# Mutating an antibody Fv against an Actinoplanes helix-turn-helix protein

The target was a helix-turn-helix protein from Actinoplanes, possibly a single domain of it: MITQRPAYDYAALGVAISKARRAAELTVEALGERSGVSRRHLIDIEQGNKKVSAGLLYAIAAGLGIDGGDLFREGYPDSARDS

The starting Fv, with heavy (HC) and light (LC) chains each numbered sequentially, was: VH: QVQLQESGAELVRPGASVKLSCKASGYNFSFKTMNWVKQRPGQGLEWIGNINTLSDKINYNQKFKDKATLTVDKSSNTAYIQLSSPTSEDSAVYYCTREELLRTYWGQGTTLTVSA VL: DIQLTQSPALMSASPGEKVTMTCSASSSVAYMYWYQQKPRSSPKPWIYLANRLASGVPARFSGSGSGTSYSLTISSMEAEDAATYYCQQDDIKTTTFGGGTKLELK

A model of the two together, with the target as the first chain:
């Protein structure tokens, strides 16, 4: 029996977003335009400083051209699934 | 689950061009980069280069830019490395890897032996 | 290109000992990874993003560091931990591996 719930890893999600954006050669501003998210909000998300709703995650993934489920999974750490 | 199946061991004569393959199967993650890595016996890992299959960008380690040619066949999910004018220095295990955003998968490796 | 220096190149530890190995980068790295490799096997992902354990990695392993200085720690050595460990950085355009730390059972 787990005594604590596994936490979603917003820091890992932020790194995944940053990595995908940089690999696509997009600026934060360009991704913001594609996803409808302000530059400041995206910076905070990439740094892991903001929680991300499902709708926002979908918009960011669409702006990146990747599957939203693939992006979501990056915030679910392997070690948390093993406990 | 992603699996990478590399082509079988190769024994080639010096100068005979060789092409190794790496077929990916399993879940088709929407972002991926295919890498090739060289390891000579008892030595460490050397990155050769990669192809991002979303952007088709190819990056080479400068050391290998005149030795290796990387290609992909997206319809068969297969990556290739072609080695020009092999010498004994090219005898090694060649690994393919598939890098999804935060996760990386490795093939079993292909042993290339270039006869003396 | 960022160069990675692993120290020590070779070390040994008895069962139960704490093990720490290091990976130093010539400039700040964006993404740091660790791999475990045993003889005649491909490298296995071990730690991603400097401090997150890959699937199946025992909890006795941990990673730490940022910028140019990273480490891998085993809190209590077990025989199965004898292997060579490689650090790797990824800056999107290129990938660099460290020279490896070979860990032997004493």
């Amino acid at each position: 029996m787990i005594t604590q719930r596994p936490a979603y890893d917003y820091a890992a999600l932020g790194v995944a977003i940053s990595k995908a954006r940089r690999a696509a050669e997009l600026t934060v501003e360009a991704l913001g335009e594609r996803s409808g998210v302000s530059r400041r909000h995206l910076i905070d998300i990439e740094q892991g400083n903001k929680k991300v709703s499902a709708g926002l995650l979908y918009a960011i993934a669409a702006g990146l051209g990747i599957d939203g489920g693939d992006l979501f999974r990056e915030g679910y750490p392997d070690s948390a699934r093993d406990s | 689950q992603v699996q990478l199946q590399e082509s079988g061991a190769e024994l080639v004569r010096p100068g005979a061009s060789v092409k190794l393959s790496c077929k990916a199967s399993g879940y088709n993650f929407s972002f991926k980069t295919m890498n090739w890595v060289k390891q000579r016996p008892g030595q460490g890992l050397e990155w050769i280069g990669n192809i991002n299959t979303l952007s088709d960008k190819i990056n080479y380690n400068q050391k290998f830019k005149d030795k290796a040619t990387l290609t992909v066949d997206k319809s068969s999910n297969t990556a290739y490395i072609q080695l020009s004018s092999p010498t004994s220095e090219d005898s090694a295990v060649y690994y393919c890897t598939r890098e999804e955003l935060l996760r990386t998968y490795w093939g079993q490796g292909t042993t290339l032996t270039v006869s003396a | 290109d960022i160069q990675l220096t692993q120290s020590p190149a070779l070390m040994s530890a008895s069962p139960g000992e704490k093990v720490t190995m290091t990976c130093s980068a010539s400039s700040s790295v964006a993404y740091m990874y660790w791999y475990q490799q045993k003889p005649r096997s491909s490298p296995k992902p071990w730690i991603y993003l400097a401090n997150r354990l890959a699937s199946g990695v025992p909890a006795r392993f941990s990673g730490s560091g940022s910028g140019t200085s990273y480490s891998l720690t085993i809190s209590s050595m077990e025989a199965e931990d004898a292997a060579t460990y490689y650090c790797q950085q990824d800056d999107i355009k290129t990938t660099t591996f460290g020279g490896g730390t070979k860990l032997e059972l004493k």

All structures and effects here came from computational prediction, and real binding may differ.

## 1. HC F29N

We begin in CDR-H1, where HC Phe29 rested against target Asp70. Changing it to asparagine was predicted to be neutral. The smaller residue only grazed Asp70, suggesting that the ring had contributed little. The starting design remained the current lead.

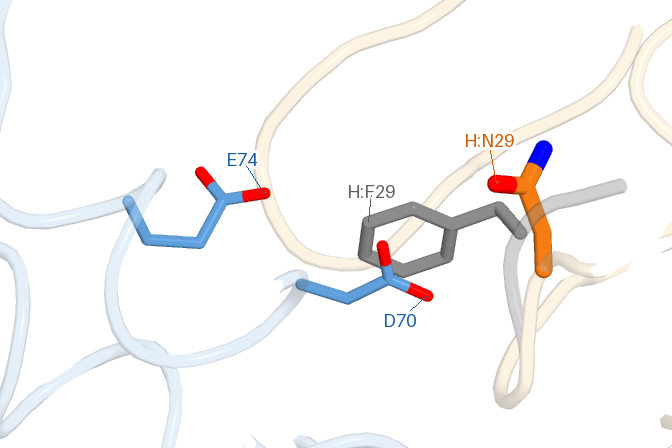
HC F29N is shown near target Asp70 and Glu74, with the old side chain gray, the new one orange and target residues blue. These views use one predicted model apiece and draw its polar contacts as dashes; only those that persist from model to model count as bonds in the text.

## 2. HC R103H + LC Y31D + LC R52T

HC Arg103, in CDR-H3, formed salt bridges with target Glu74 and Asp78. LC Tyr31, in CDR-L1, contacted target Val15, Lys19 and Arg22, while LC Arg52, in CDR-L2, paired with target Asp9. This mutant was predicted to be strongly deleterious and was discarded. It could not be placed reliably on the target. Removing arginines and adding an aspartate may have spoiled the charge match with the acidic residues.

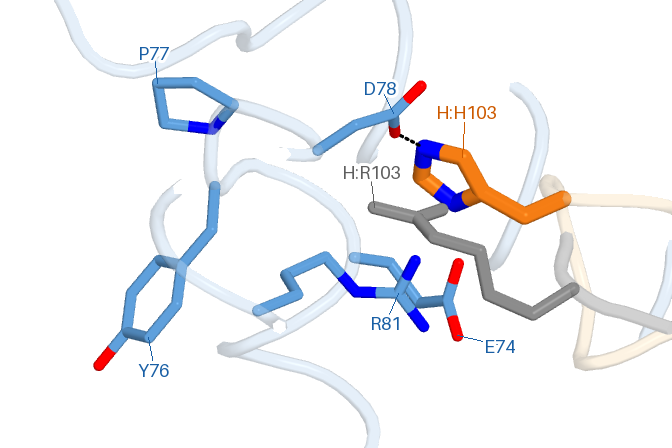
HC R103H is shown with target Glu74, Asp78 and Arg81.

## 3. HC S30R + LC Y33F + LC L53Y

HC Ser30 hydrogen-bonded to target Asp67 and Asp70, LC Tyr33 did so to target Lys19, and LC Leu53 brushed target Asp78. The prediction was neutral, so the current lead stood. Those hydrogen bonds vanished, but HC Arg30 lay against target Ile66, LC Tyr53 met target Arg81, and HC Leu101 reached target Ile66 and Leu71. New packing perhaps offset the polar losses.

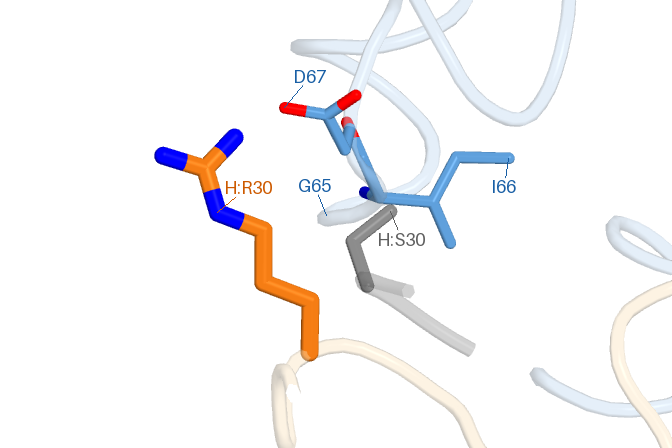
HC S30R is shown near target Gly65, Ile66 and Asp67, with the old binder superimposed on the new pose.

## 4. HC E100Y

Now to CDR-H3, where HC Glu100 had no lasting contact with the target. Tyrosine here was predicted to be beneficial, and this mutant became the current lead. It both packed against and hydrogen-bonded to target Asp70, which HC Tyr27 released. Next door, HC Leu101 settled onto target Asp70 and Leu71. The likely reason is that an acid, repelled by Asp70, gave way to an uncharged ring that could donate a hydrogen bond.

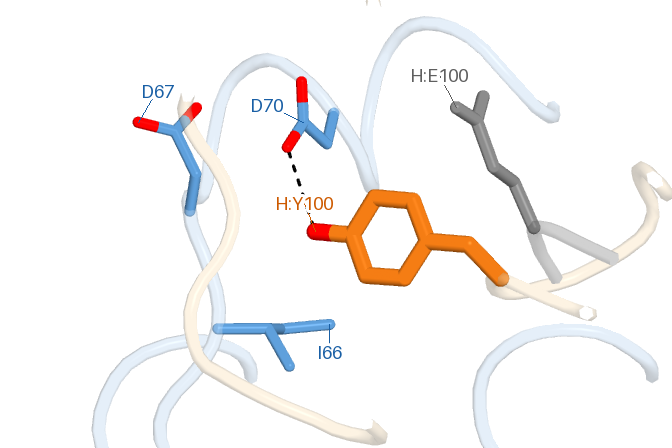
HC E100Y is shown with target Ile66, Asp67 and Asp70.

## 5. HC R103W + LC A54Q + LC I92A

HC Arg103 still bridged target Glu74 and Asp78, and LC Ala54 skimmed Asp78. In CDR-L3, LC Ile92 covered target Lys19, Arg22 and Ala23. The model predicted a strongly deleterious effect, and we kept the current lead. HC Trp103 lay against target Arg81 instead of the acids, LC Gln54 found no partner, and LC Ala92 reached only Arg22. Lost pairing and lost packing could both have mattered.

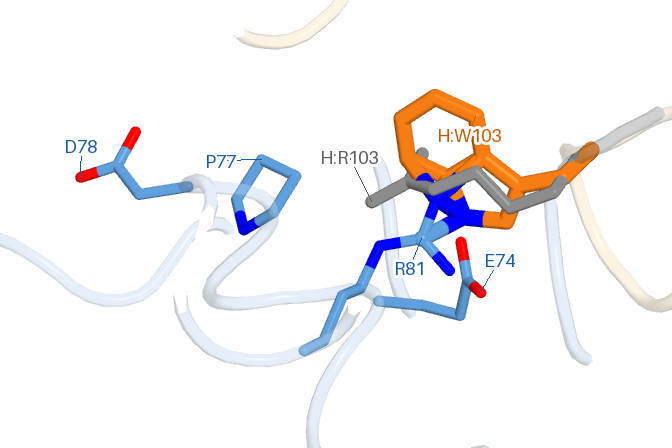
HC R103W is shown with target Glu74, Asp78 and Arg81.

## 6. HC Y100M + HC L102H + LC S55L

HC Tyr100 held target Asp70, HC Leu102 sat on target Ala12, Val15, Ala16 and Glu74, and the LC Ser55 backbone bonded to target Asp78. Together, these mutations were predicted to be highly deleterious and were dropped. The pose moved. HC Met100 touched Asp70 without a hydrogen bond, and LC Leu55 lost the bond to Asp78. HC His102 gained hydrogen bonds but left Ala12, and its polar ring may have suited that greasy patch poorly.

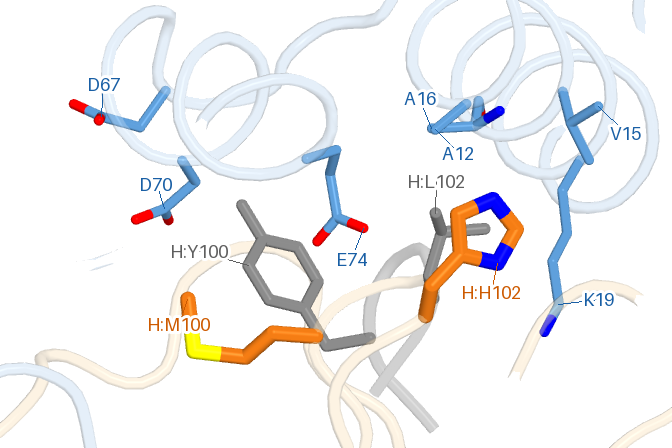
HC L102H and HC Y100M are shown with target Ala12, Val15, Ala16, Asp70 and Glu74.

## 7. HC S30Q + HC Y100R + LC L49Y

In the current lead, HC Ser30 bonded to the backbone of target Gly65, HC Tyr100 engaged target Asp70, and LC Leu49 covered target Ala12 and Val15. Again the prediction was strongly deleterious, and nothing was kept. HC Arg100 did form a salt bridge with Asp70, but it also approached target Arg73, which probably repelled it. HC Gln30 lost contact, and both LC Tyr49 and HC Leu102 came off Ala12.

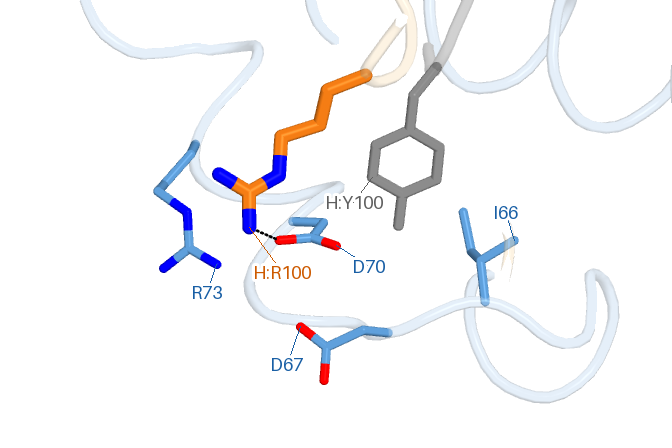
HC Y100R is shown near target Asp70 and Arg73.

## 8. HC R103F + LC L53I + LC A54M

Here HC Arg103, the partner of target Glu74 and Asp78, changed along with LC Leu53 and Ala54, both at the fringe of Asp78. The combination was set aside, being predicted to be severely deleterious. HC Phe103 lay against Glu74 but could not bond to it, and LC Ser55 lost its backbone bond to Asp78. Neither new LC residue engaged the target. An aromatic ring seemed a poor match for these acids, though it was never tested alone at HC 103.

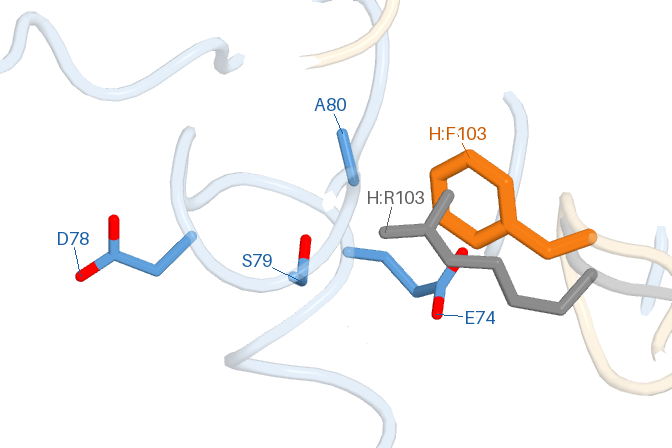
HC R103F is shown with target Glu74 and Asp78.

## 9. HC L54I

In CDR-H2, HC Leu54 made no persistent target contact. Its isomer was predicted to be neutral and was not adopted. HC Ile54 reached target Ala24, while HC Arg103 packed less against target Glu74, apparently an even trade.

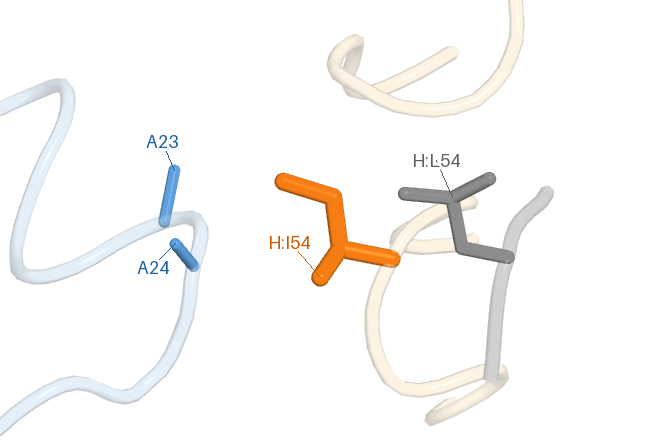
HC L54I is shown near target Ala23 and Ala24, with the old binder overlaid on the new pose.

## 10. LC A30T

LC Ala30, in CDR-L1, only just reached target Arg22. With a neutral prediction for threonine, the current lead was unchanged. The contact stayed just as faint, so this position probably lay too far out to matter.

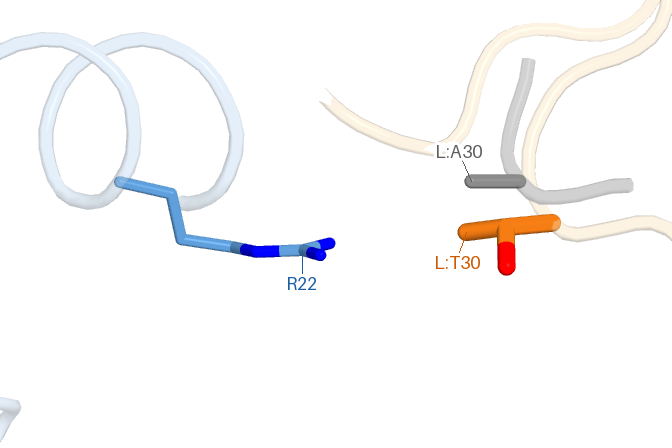
LC A30T is shown beside target Arg22.

## 11. HC Y100G + LC L53E + LC D90S

HC Tyr100 bonded to target Asp70, LC Leu53 grazed target Asp78, and LC Asp90, in CDR-L3, paired with target Lys19. This set was predicted to be deleterious and went no further. Glycine left Asp70 behind, serine gave up the salt bridge, and LC Glu53 put a negative charge near Asp78. Any of these could have outweighed the contacts gained elsewhere.

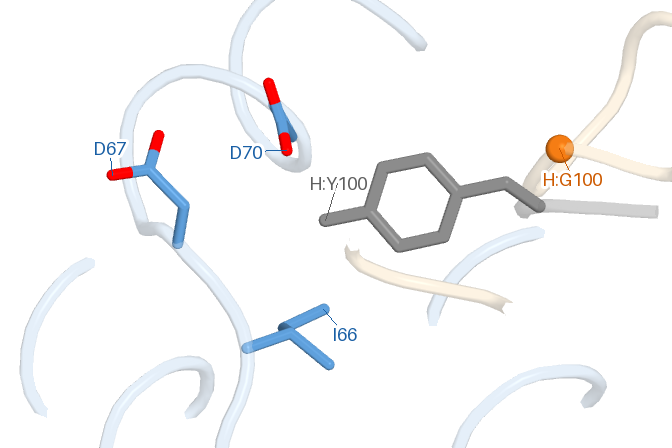
HC Y100G is shown with target Ile66, Asp67 and Asp70.

## 12. HC Y27H + HC S30N + HC R103N

HC Tyr27 by now scarcely touched target Asp70, HC Ser30 bonded to target Gly65, and HC Arg103 bridged target Glu74 and Asp78. The mutant came out neutral in the prediction and did not replace the current lead. Both CDR-H1 positions lost contact, while CDR-H2 gained contacts along target Ala23, Ala24 and Glu25. Notice that HC Asn103 hydrogen-bonded to Glu74: a neutral donor could apparently stand in for the charge, at least in this company.

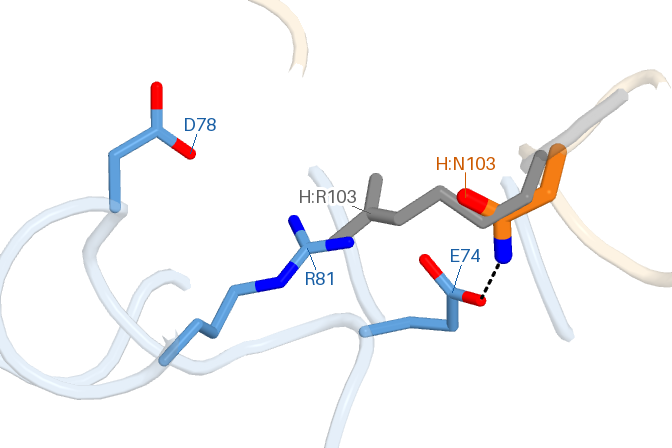
HC R103N is shown with target Glu74, Asp78 and Arg81.

## 13. HC S30T + LC Y31Q + LC A54K

HC Ser30 had its bond to target Gly65, and LC Ala54 skimmed target Asp78. LC Tyr31 packed against target Val15 and Lys19 and hydrogen-bonded to target Arg22. These mutations were predicted to be beneficial, and all were carried into the new current lead.

The new residues themselves touched little. LC Gln31 kept only Val15, HC Thr30 brushed target Gly65 and Ile66, and LC Lys54 grazed target Asp82. Elsewhere, HC Asn52 bonded to the backbone of target Ala23, HC Lys57 packed against target Glu25, and HC Leu101 reached target Ala16, although HC Arg103 released Asp78. The gain may have come from this resettling, and no single mutation could be credited.

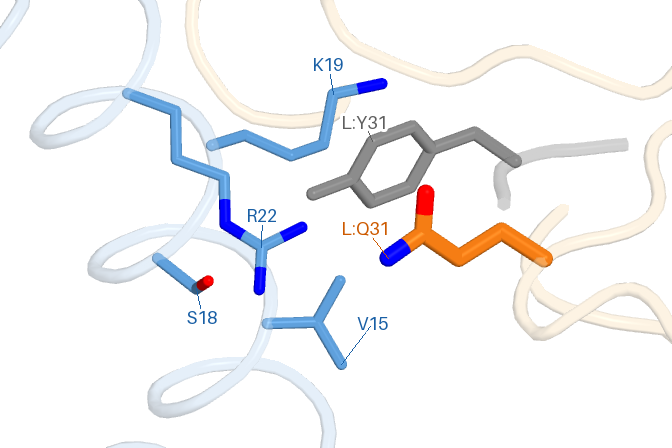
LC Y31Q is shown with target Val15, Lys19 and Arg22.

## 14. HC S55K + LC A30T + LC Q31Y

HC Ser55 lay at the edge of target Glu25, LC Ala30 had no regular partner, and LC Gln31 touched target Val15. A deleterious prediction left the current lead in place. HC Lys55 and LC Thr30 made only glancing contacts. The restored tyrosine regained target Lys19 and Arg22, but HC Glu99 lost its salt bridge to Lys19 and HC Leu101 left target Ala16, possibly the costlier changes.

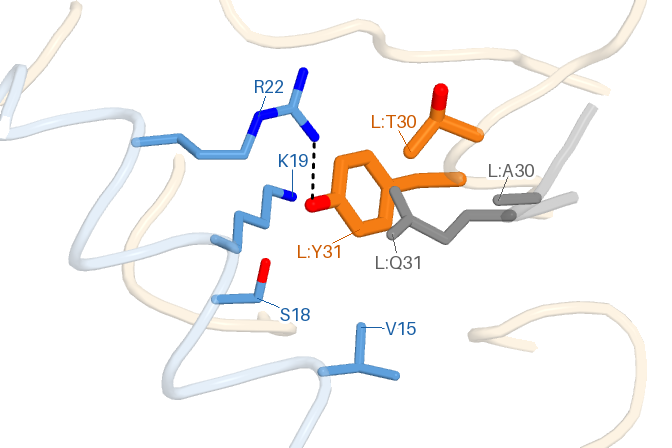
LC Q31Y and LC A30T are shown with target Val15, Lys19 and Arg22.

## 15. LC Q31Y + LC N51S + LC I92L

LC Gln31 rested on target Val15, LC Asn51 stood clear of the target, and LC Ile92 lay across target Lys19 and Arg22. This mutant too was predicted to be deleterious and was not kept. LC Ser51 stayed clear, LC Leu92 packed as before, and LC Tyr31 recovered its old contacts. Yet the recent HC gains at target Ala16, Ala23 and Glu25 disappeared. Both tyrosine reversions thus cost the Ala16 contact, hinting that glutamine let CDR-H3 sit better.

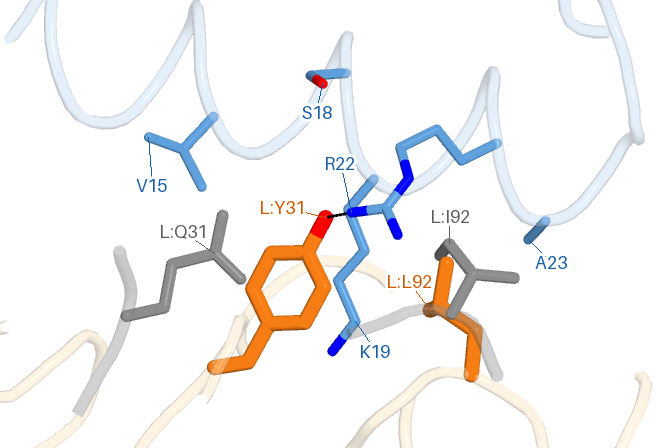
LC Q31Y and LC I92L are shown with target Val15, Lys19, Arg22 and Ala23.

## 16. HC Y27W + LC Y33W + LC S55I

HC Tyr27 and LC Ser55 just brushed target Asp70 and Asp78, respectively, while LC Tyr33 hydrogen-bonded to target Lys19. The predicted effect was neutral, and the current lead stayed. Neither tryptophan held a contact, but LC Ile55 packed against target Asp78 and Arg81. As in mutant 3, the LC Tyr33 bond looked dispensable, or at least replaceable by packing elsewhere.

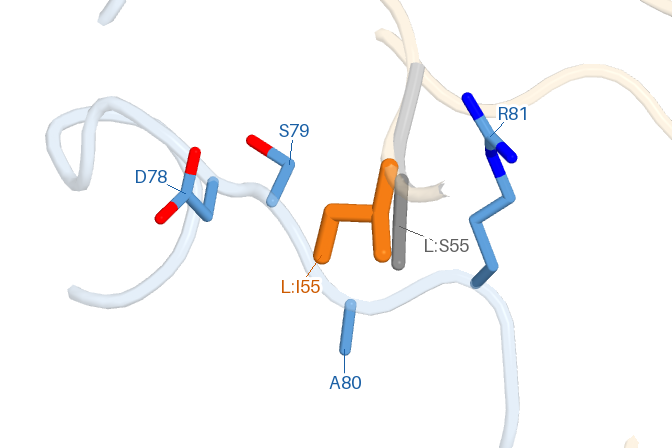
LC S55I is shown near target Asp78 and Arg81.

## 17. HC K32V + HC L101Y + LC L53I

HC Leu101 nestled among target Ala16, Ile66, Asp70, Leu71 and Glu74. HC Lys32 lightly touched target Ala23, Ala24 and Leu64, and LC Leu53 grazed target Ser79. Predicted to be strongly deleterious, the mutant was dropped. HC Val32 lost contact and LC Ile53 remained marginal. HC Tyr101 packed widely, reaching target Ala20, but HC Glu99 lost target Lys19 and HC Arg103 lost its bond to the Asp70 backbone. The larger ring may have displaced its neighbors.

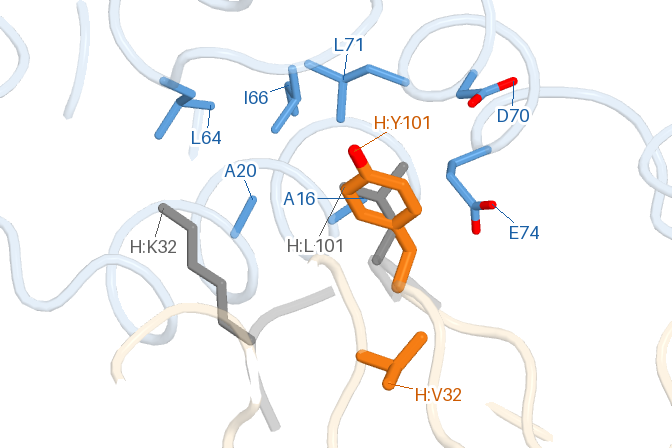
HC L101Y and HC K32V are shown with target Ala16, Ala20, Leu64, Ile66 and Leu71.

## 18. LC L49W

In CDR-L2, LC Leu49 lay over target Ala12 and Val15. Tryptophan was predicted to be deleterious, so leucine stayed. The ring covered the same residues, but LC Asp90 lost its salt bridge to target Lys19. HC Arg103 also traded its bond to the target Asp70 backbone for pairing with target Asp78. The extra bulk probably nudged the interface out of register.

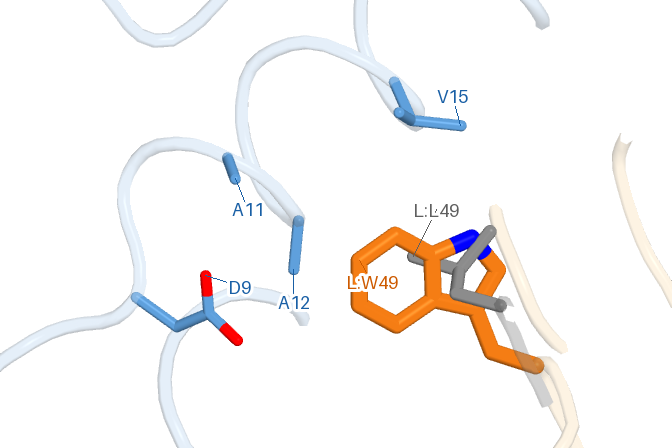
LC L49W is shown with target Asp9, Ala12 and Val15.

## What this target wants

The best design was mutant 13, carrying HC S30T + HC E100Y + LC Y31Q + LC A54K. It was predicted to improve on the start, with a confidently modelled interface.

Its sequence was: VH: QVQLQESGAELVRPGASVKLSCKASGYNFTFKTMNWVKQRPGQGLEWIGNINTLSDKINYNQKFKDKATLTVDKSSNTAYIQLSSPTSEDSAVYYCTREYLLRTYWGQGTTLTVSA VL: DIQLTQSPALMSASPGEKVTMTCSASSSVAQMYWYQQKPRSSPKPWIYLANRLKSGVPARFSGSGSGTSYSLTISSMEAEDAATYYCQQDDIKTTTFGGGTKLELK

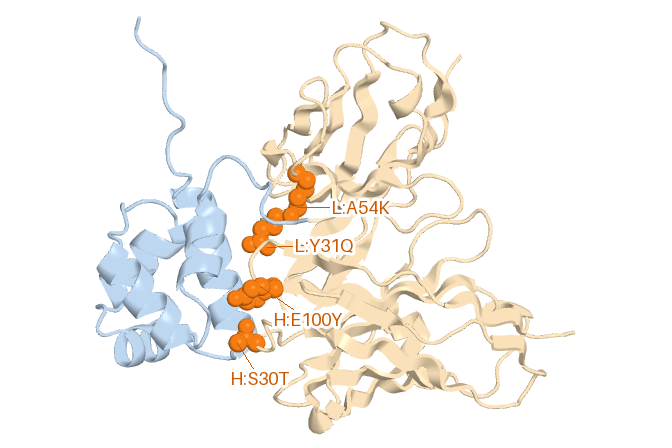
The whole final complex is shown with the target pale blue, the binder pale orange and the mutated side chains as orange spheres.

So what did the predictions favor? At the center, they favored leucines at HC 101, HC 102 and LC 49, covering the largely helical patch of target Ala12, Val15, Ala16, Ile66 and Leu71. Beside it, target Asp70 was best served by tyrosine at HC 100, and target Glu74 by a donor at HC 103, either arginine or possibly asparagine.

They also favored acids at HC 99 and LC 90 around target Lys19, since every mutant modelled as losing either salt bridge fared worse. Glutamine appeared preferable to tyrosine at LC 31. Around the rim, the best design kept LC Ile92 against target Lys19 and Arg22, and paired LC Arg52 and HC Lys57 with target Asp9 and Glu25.

The predictions argued against rings in place of the central leucines or HC Arg103, and against either charge at HC 100, though much of that evidence came from combined mutations. Extra contacts did not by themselves make a better design: what seemed to count was keeping the central packing and the Lys19 pairing intact together.